# Nanobody contacts on a Massarineae EthD domain-containing protein

The surface covered by this nanobody (VHH) was a mostly helical stretch near the C-terminus of an EthD domain-containing protein from Massarineae, where glutamates lay among hydrophobic side chains. All structures and binding outcomes here were computed, and none was measured.

Target sequence: MVQALICLFSKRDDISFREFRDAMENRFVPLLEKLTGPLFPLTYTRRYIAQDGNDRERHRSGPLGLPSLVVGEADSITWDALVESTFEDDLHLQQFMAFINESEAAEELMECETSFSDSSKLRIIVMENNVSVNKTRGLKTWA

Starting binder sequence: QVQLQESGGGLVQAGGSLRLSCAASGNTDSLHVLGWYRQAPGKEREFVAAIGRSGSAHYADSVKGRFTISRDNAKNTVYLQMNSLKPEDTAVYYCASVYGMYWGQGTQVTVSS

The two are predicted to dock like this:
Amino acid sequence: MVQALICLFSKRDDISFREFRDAMENRFVPLLEKLTGPLFPLTYTRRYIAQDGNDRERHRSGPLGLPSLVVGEADSITWDALVESTFEDDLHLQQFMAFINESEAAEELMECETSFSDSSKLRIIVMENNVSVNKTRGLKTWA
Amino acid sequence: QVQLQESGGGLVQAGGSLRLSCAASGNTDSLHVLGWYRQAPGKEREFVAAIGRSGSAHYADSVKGRFTISRDNAKNTVYLQMNSLKPEDTAVYYCASVYGMYWGQGTQVTVSS
Repeated sequence: MVQALICLFSKRDDISFREFRDAMENRFVPLLEKLTGPLFPLTYTRRYIAQDGNDRERHRSGPLGLPSLVVGEADSITWDALVESTFEDDLHLQQFMAFINESEAAEELMECETSFSDSSKLRIIVMENNVSVNKTRGLKTWA
Repeated sequence: QVQLQESGGGLVQAGGSLRLSCAASGNTDSLHVLGWYRQAPGKEREFVAAIGRSGSAHYADSVKGRFTISRDNAKNTVYLQMNSLKPEDTAVYYCASVYGMYWGQGTQVTVSS
């Protein structure tokens, strides 16, 4: 059965949101790909909460004049990036988790992560398989 | 497979000190980063500190300057020296691999005022 992880990353206070995103995309993700090789997840999707990239503080303003948090308490979200990883099966997930926890990869990944992320707020959440409703022709939906 | 065993928890008065130990056994040559997490009643598990085989250490802001993580690679043991303890440090302390694949059973630390 296909398994998924959600990882919630929080920006360090002393960098901008652009610096956080750039570090994730240009340093952490390539490092993870390089280190894990064939164990890399089937999909590794990053979604960043909308805000001004130059800010160091969370001013959750979305596009078209909407706030990034449309409904809910302003203080309820303390993370800045949601990453979904999907896997072929339980074995793939377990091998990936074991590798990033056990090998020399663990030290390299942690050093990179702590350079842009507050590791005290990291959350790793095991998820059931995603479910989706796909819309008609001419529109693309994402899982 | 790796087993992690914590020890050294107990009751201590605020301002006091306590030293936790985590002994790793099994395929321990593969464990390059180990750390400590804690969980107070009714709260989520939170990161405290981690240390790599190289000795590189990382701390949560709430414990910087008060807690020191160290390791003895020959003994496959990681230590957490906790000084200047506060009642808010009261929690079950878990030894874990850096991304949460392997966990110990936990050891209770209680700081009285």

Numbering runs sequentially along each chain, without an antibody scheme. In the starting model, the binder's CDR1 lay along target residues E102 to E107, and its CDR2 met the target's E107, M110, E111 and T114. CDR3 surrounded the target's N101 and reached I124. Every mutation below was in the binder, and each variant was compared with the working design, the best found up to that point, beginning with the starting sequence.

## CDR3 and its neighbors around target N101

The first variant combined G52L, S97Q and Y102D, and its predicted hold on the target was looser. Binder S97 and Y102 had hydrogen-bonded to target N101 and E102, respectively, while G52 grazed target E107. No reliable pose emerged, so the new contacts were unknown, though an aspartate could have been repelled by E102.

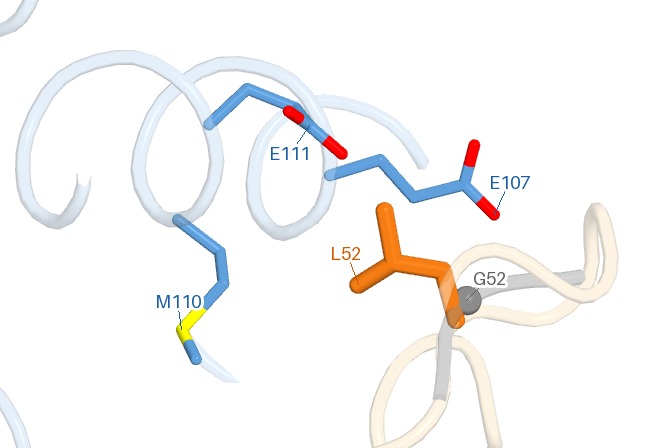
G52L near target E107, M110 and E111, with the old residue gray, the new one orange and target residues blue, as in all close-ups. Throughout, dashed lines are the polar contacts of just the one model drawn; only those that persist from model to model count as bonds in the text.

With S30T, S97I and V98T in place, the binder was predicted to fall far short of the working design. Binder S30 had touched target E102, and V98 had rested against target M110. Isoleucine could not supply the S97 hydrogen bond, and threonine made position 98 more polar, but without a credible pose neither could be blamed.

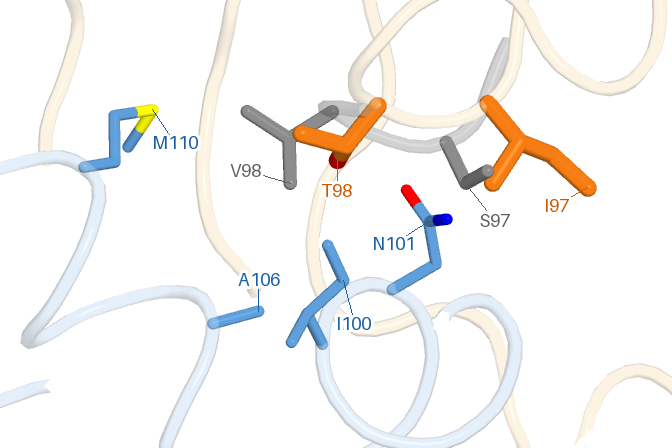
V98T and S97I with target I100, N101, A106 and M110.

V33H, S54A, V98M and M101F together appeared to impair modelled binding severely. Binder V33 had fitted against target A106 and E107, S54 had hydrogen-bonded to E107, and M101 had covered target M97, A98 and N101. The complex was too uncertain to read, but losing a hydroxyl while enlarging three contact residues may have spoiled the fit.

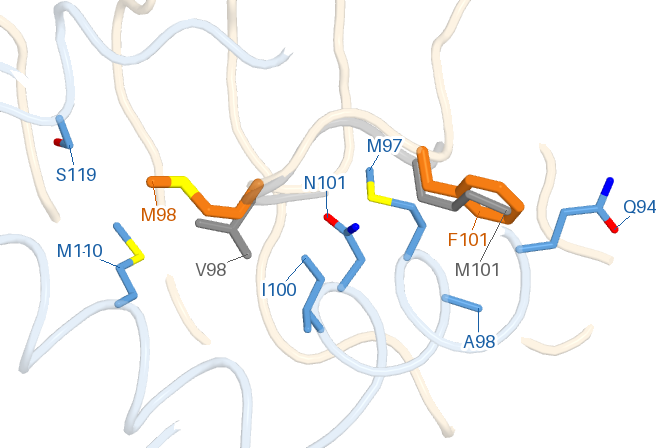
M101F and V98M with target Q94, M97, A98, I100, N101, M110 and S119.

The next variant carried R53K, H58Y, Y99D and Y102S, and its computed grip was much weaker. Binder Y99 had lain against target I100, L109, L122 and I124 while hydrogen-bonding to E113 and the M110 backbone. Aspartate would suit that hydrophobic pocket and its acidic edge poorly, although no dependable pose confirmed this.

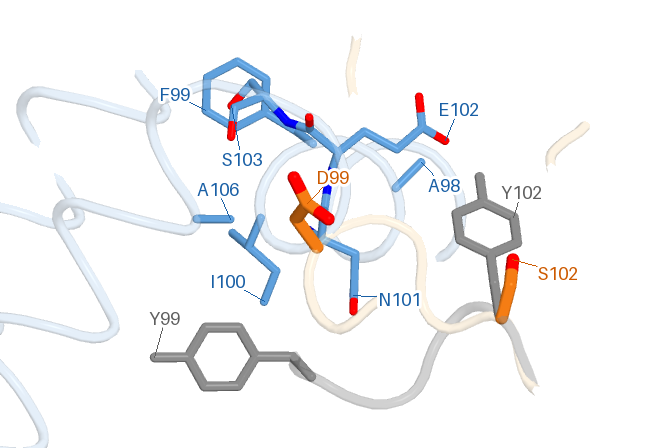
Y99D and Y102S, overlaid on the earlier pose, with target A98 through S103 and A106.

Given H58N and G100K, the binder was expected to underperform the working design by a wide margin. Binder H58 had touched target M110 and T114 and hydrogen-bonded to E111, while the G100 backbone had bonded to target N101. The model settled on no pose. A lysine may have crowded a turn that relied on glycine's small size.

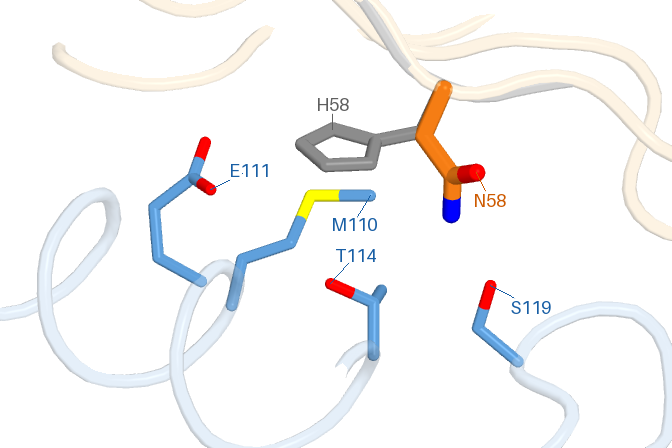
H58N, overlaid on the earlier pose, with target M110, E111, T114 and S119.

## CDR1 and CDR2 along the target's glutamates

S30R, G52A and H58Y appeared to have no net effect on predicted binding, so the working design stood. Binder R30 kept the serine's contact with target E102 and its backbone bond to S103, and the A52 methyl settled against target E107. Binder Y58 still covered target M110 and T114, but both positions 56 and 58 lost their hydrogen bonds to E111. Gains and losses may have cancelled.

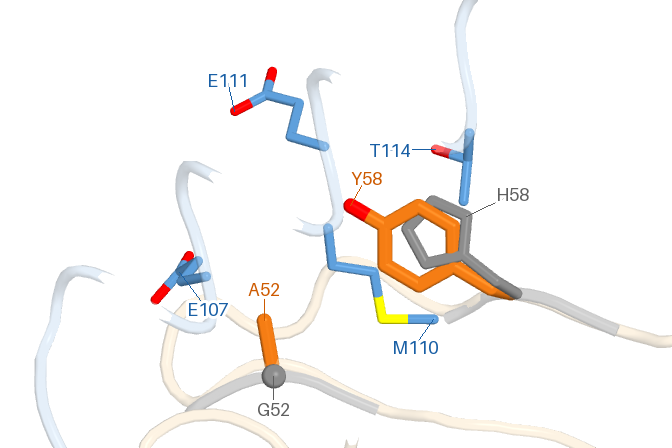
H58Y and G52A with target E107, M110, E111 and T114.

L31V, H32F, G52A and Y102I left the modelled hold neither tighter nor looser, and were not kept. Binder position 31 went from a glancing contact to no steady one, F32 lay against target S103 and E104 as histidine had, and A52 again met E107. Binder I102 touched target E102 without the tyrosine's hydrogen bond, and binder M101 lost its backbone bond to N101. Neither bond seemed indispensable.

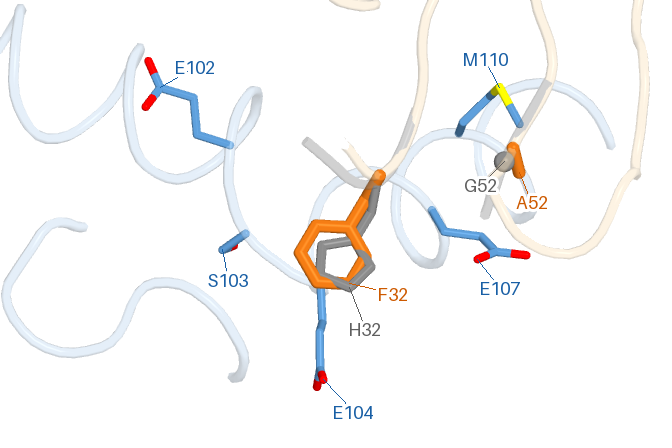
H32F and G52A with target E102, S103, E104, E107 and M110.

Carrying S54A, H58T, G100Y and Y102G, the binder fell well below the working design in predicted binding. The mutations removed side chains that had hydrogen-bonded to target E107, E111 and E102, and put a ring on the glycine beside target N101. With no trustworthy pose, these possible costs could not be separated.

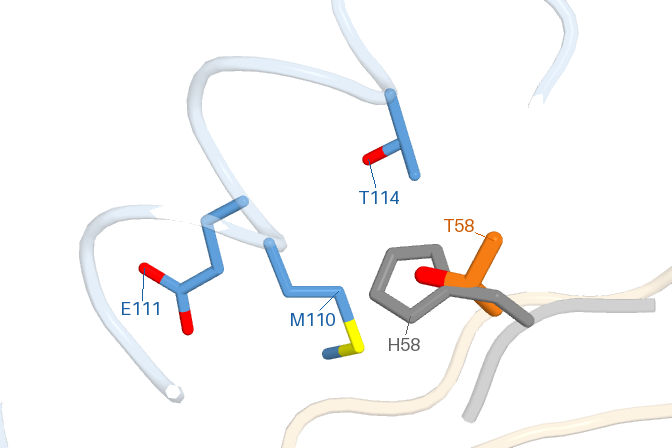
H58T with target M110, E111 and T114.

S56K and M101W appeared to leave computed binding unchanged, and the pair was set aside. Binder K56 replaced the serine's hydrogen bond to target E111 with a salt bridge. The larger W101 added target Q94 to the methionine's contacts but lacked its backbone bond to N101. Both side chains were accommodated without a net gain.

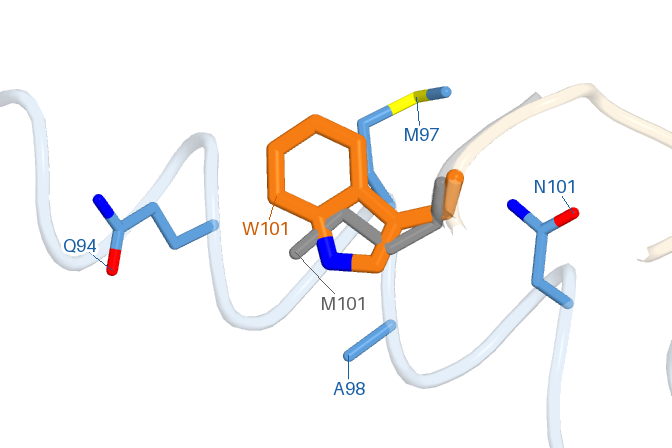
M101W with target Q94, M97, A98 and N101.

The combination of L31F, G52I, S54T and S97A was predicted to loosen the hold sharply, and it yielded no convincing pose. Alanine gave up the binder's S97 hydrogen bond to target N101. Isoleucine and threonine added branched bulk beside target E107, where glycine and serine had sat, and may have been too large there.

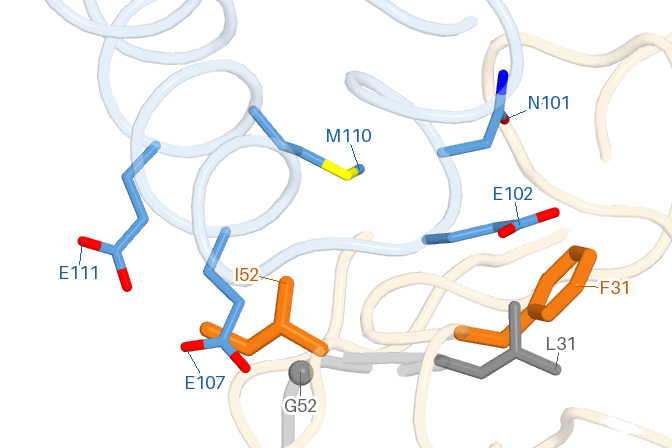
L31F and G52I with target N101, E102, E107, M110 and E111.

## The hydrophobic pocket and the surrounding helical face

With V33F, S56N, H58Y and Y99F, the binder's predicted binding trailed the working design badly. Its placement was unresolved. Phenylalanine kept the ring at binder position 99 but lacked the hydroxyl available to target E113, and a ring at position 33 may have crowded target A106 and E107.

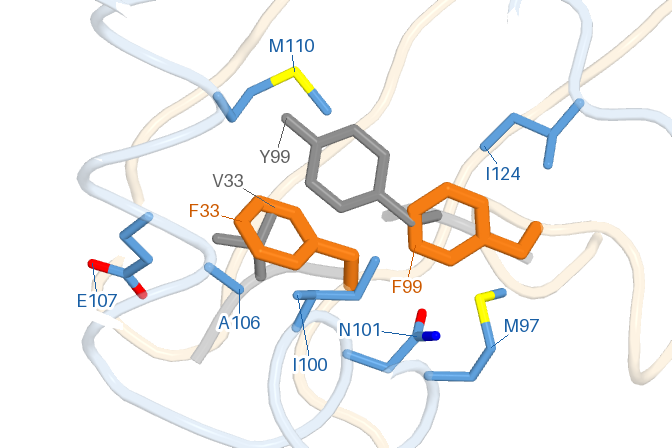
Y99F and V33F with target M97, I100, N101, A106, E107, M110 and I124.

S54T, G100I and Y102F appeared to weaken modelled binding greatly, and again no pose was reliable. Threonine retained a hydroxyl for target E107, whereas phenylalanine dropped the one facing E102. All three replacements of binder G100 had accompanied large losses, suggesting little room beside target N101, though none was tested alone.

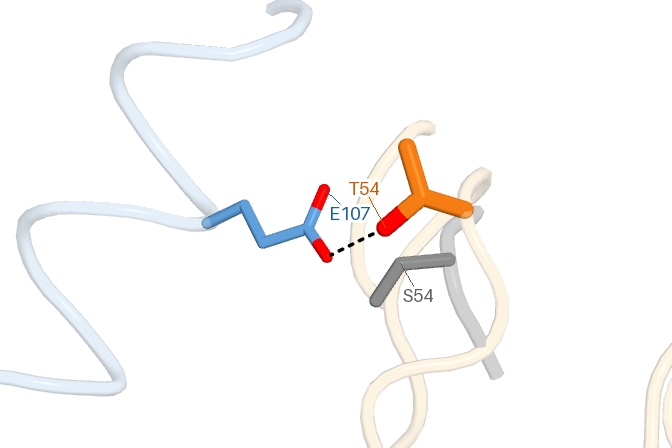
S54T with target E107.

Another variant joined L31F, S97D and Y102D, and its expected hold was far looser. Two acids replaced binder residues that had hydrogen-bonded to target N101 and E102. Repulsion from E102 was a plausible cause, but the model offered no firm arrangement to check.

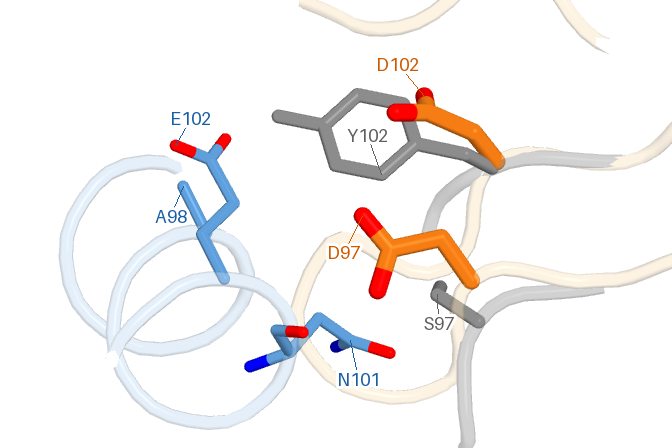
Y102D and S97D, overlaid on the earlier pose, with target A98, N101 and E102.

Bearing G52H, R53L and S97D, the binder was computed to bind far less well than the working design. Binder G52 and R53 had only brushed target E107, and the new contacts could not be established. Like leucine and isoleucine, histidine may have overfilled position 52. The variant also shed a positive charge and added a negative one against an acidic surface.

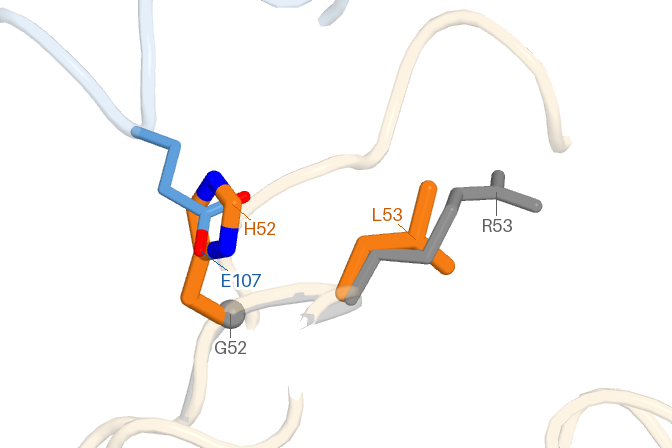
G52H and R53L, overlaid on the earlier pose, with target E107.

S30R, L31F, H58Y and M101W together appeared to improve predicted binding, and this variant became the working design. Binder R30 exchanged the backbone bond to target S103 for a salt bridge with E102. Binder F31, unlike the loosely placed leucine, lay against E102 and bonded to its backbone. W101 extended the methionine's coverage to target L93 and Q94 while keeping the backbone bond to N101. Binder Y58 stayed on target M110 and T114, although positions 56 and 58 again lost their bonds to E111. Each mutation had appeared earlier in a variant that brought no gain, so the benefit seemed to depend on the combination.

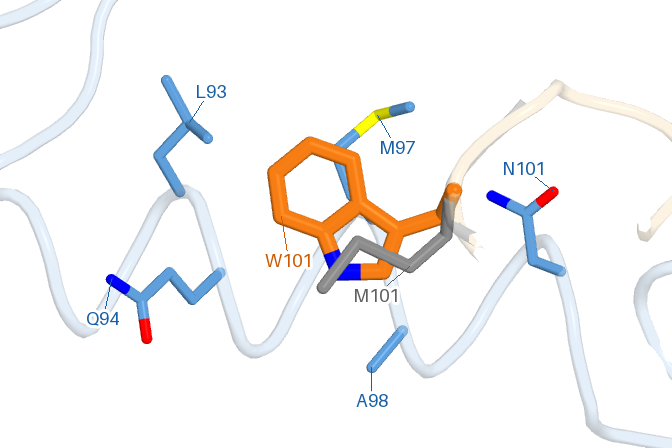
M101W with target L93, Q94, M97, A98 and N101.

On that new background, R53Q, Y58R, S97N and Y99R made the predicted hold much looser, with no dependable pose. Binder Y58 had covered target M110 and T114, and Y99 had occupied the pocket of target I100, L122 and I124. Arginine might pair with nearby glutamates, but its charge was probably a poor substitute for a ring in that pocket.

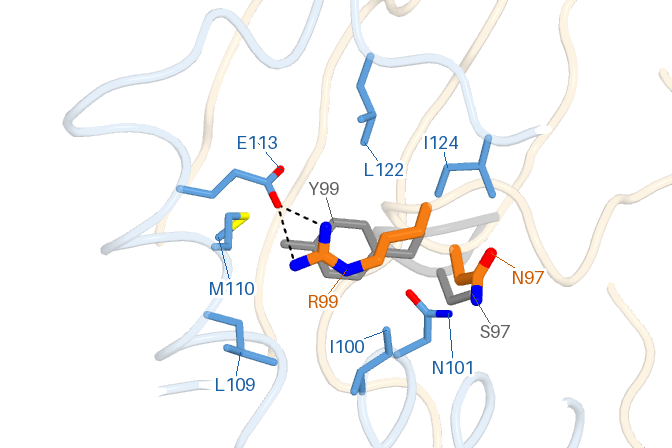
Y99R and S97N with target I100, N101, L109, M110, E113, L122 and I124.

## The flanks of target E102 and M110

With G52A, S97Y and Y102K added, the binder was predicted to outbind the working design, and all three were carried forward. Binder A52 made fuller contact with target E107 than glycine had. Y97 gave up the serine's hydrogen bond but spread across target N101 and E102, so that bond alone could not explain the earlier losses at this position. Binder K102 only skimmed E102, relinquishing the tyrosine's contacts, while W101 gained a hydrogen bond to that glutamate. Binder F31 lost its E102 contacts, and S54 lost a backbone bond to E107. The ring at 97 may have taken over from the one at 102.

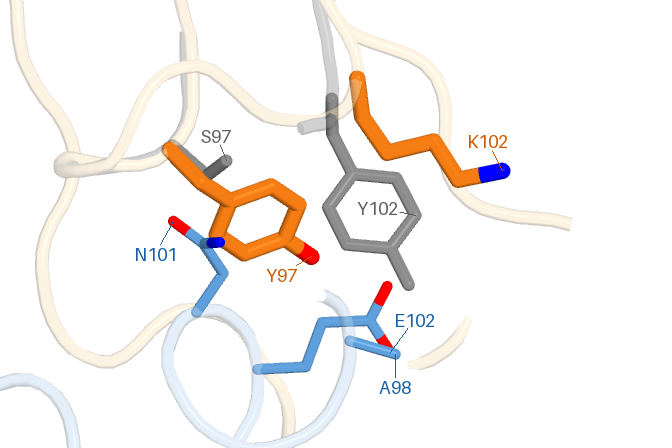
Y102K and S97Y with target A98, N101 and E102.

S56K and Y58I appeared to strengthen computed binding, and both were adopted. Binder S56 had merely grazed target E107, whereas K56 lay along M110 and E111, this time without a salt bridge. I58 made only light contact with target M110, T114 and S119, where tyrosine had rested on the first two. Binder V33 gained contact with M110 as V98 lost it, and Y99 moved against target N101. This redistribution did not clearly explain the gain.

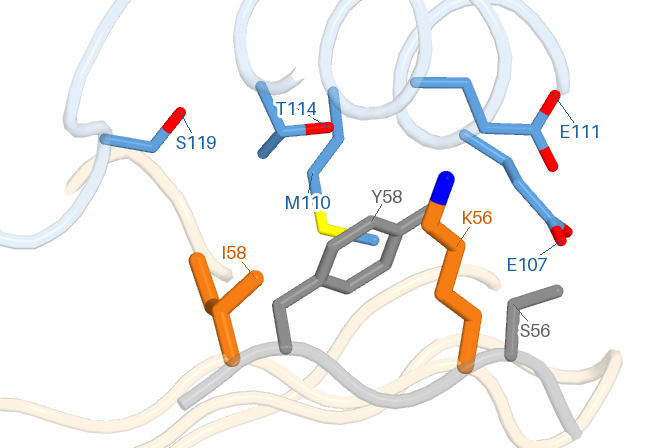
Y58I and S56K with target E107, M110, E111, T114 and S119.

## What the target surface favors

That variant was the best overall, differing from the start by S30R, L31F, G52A, S56K, H58I, S97Y, M101W and Y102K. It was predicted to bind far better than the starting design, with moderate confidence in the modelled interface.

Final binder sequence: QVQLQESGGGLVQAGGSLRLSCAASGNTDRFHVLGWYRQAPGKEREFVAAIARSGKAIYADSVKGRFTISRDNAKNTVYLQMNSLKPEDTAVYYCAYVYGWKWGQGTQVTVSS

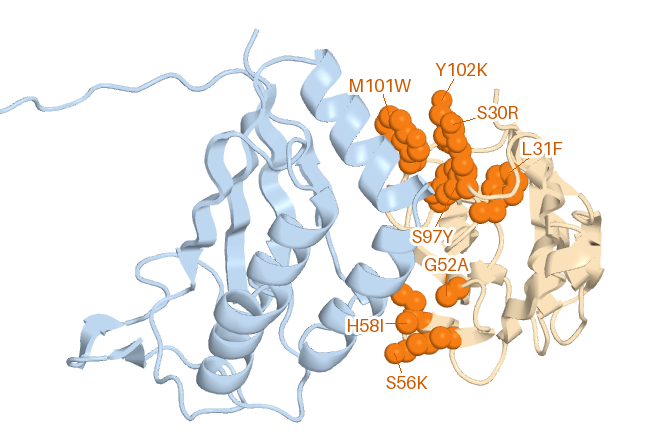
The whole final complex, with the target pale blue, the binder pale orange and side chains that differ from the start shown as orange spheres.

No mutation was tested alone, so these preferences are inferences from combinations. The predictions favor an aromatic CDR3: tyrosine at binder position 99 against target I100, L122, I124 and E113, tyrosine at 97 over N101 and E102, and tryptophan at 101 across Q94, M97 and A98. They favor basic residues beside the target's glutamates, with arginine at binder 30 for E102 and lysine at 56 for E111. Near target E107, they favor small side chains, namely valine at binder 33, alanine at 52 and a hydrogen-bonding serine at 54. Binder position 58 accepted histidine, tyrosine or isoleucine, and position 102 did not need its ring.

The predictions disfavor acids at binder 97 or 102, bulk at 33 or 52, and replacement of Y99, G100 or S54. Changes to binder R53 and V98 also occurred only in variants with weaker predicted binding. Further negative charge is probably best avoided on this acidic face, where binder D61 already sat close to target D118 in the final model.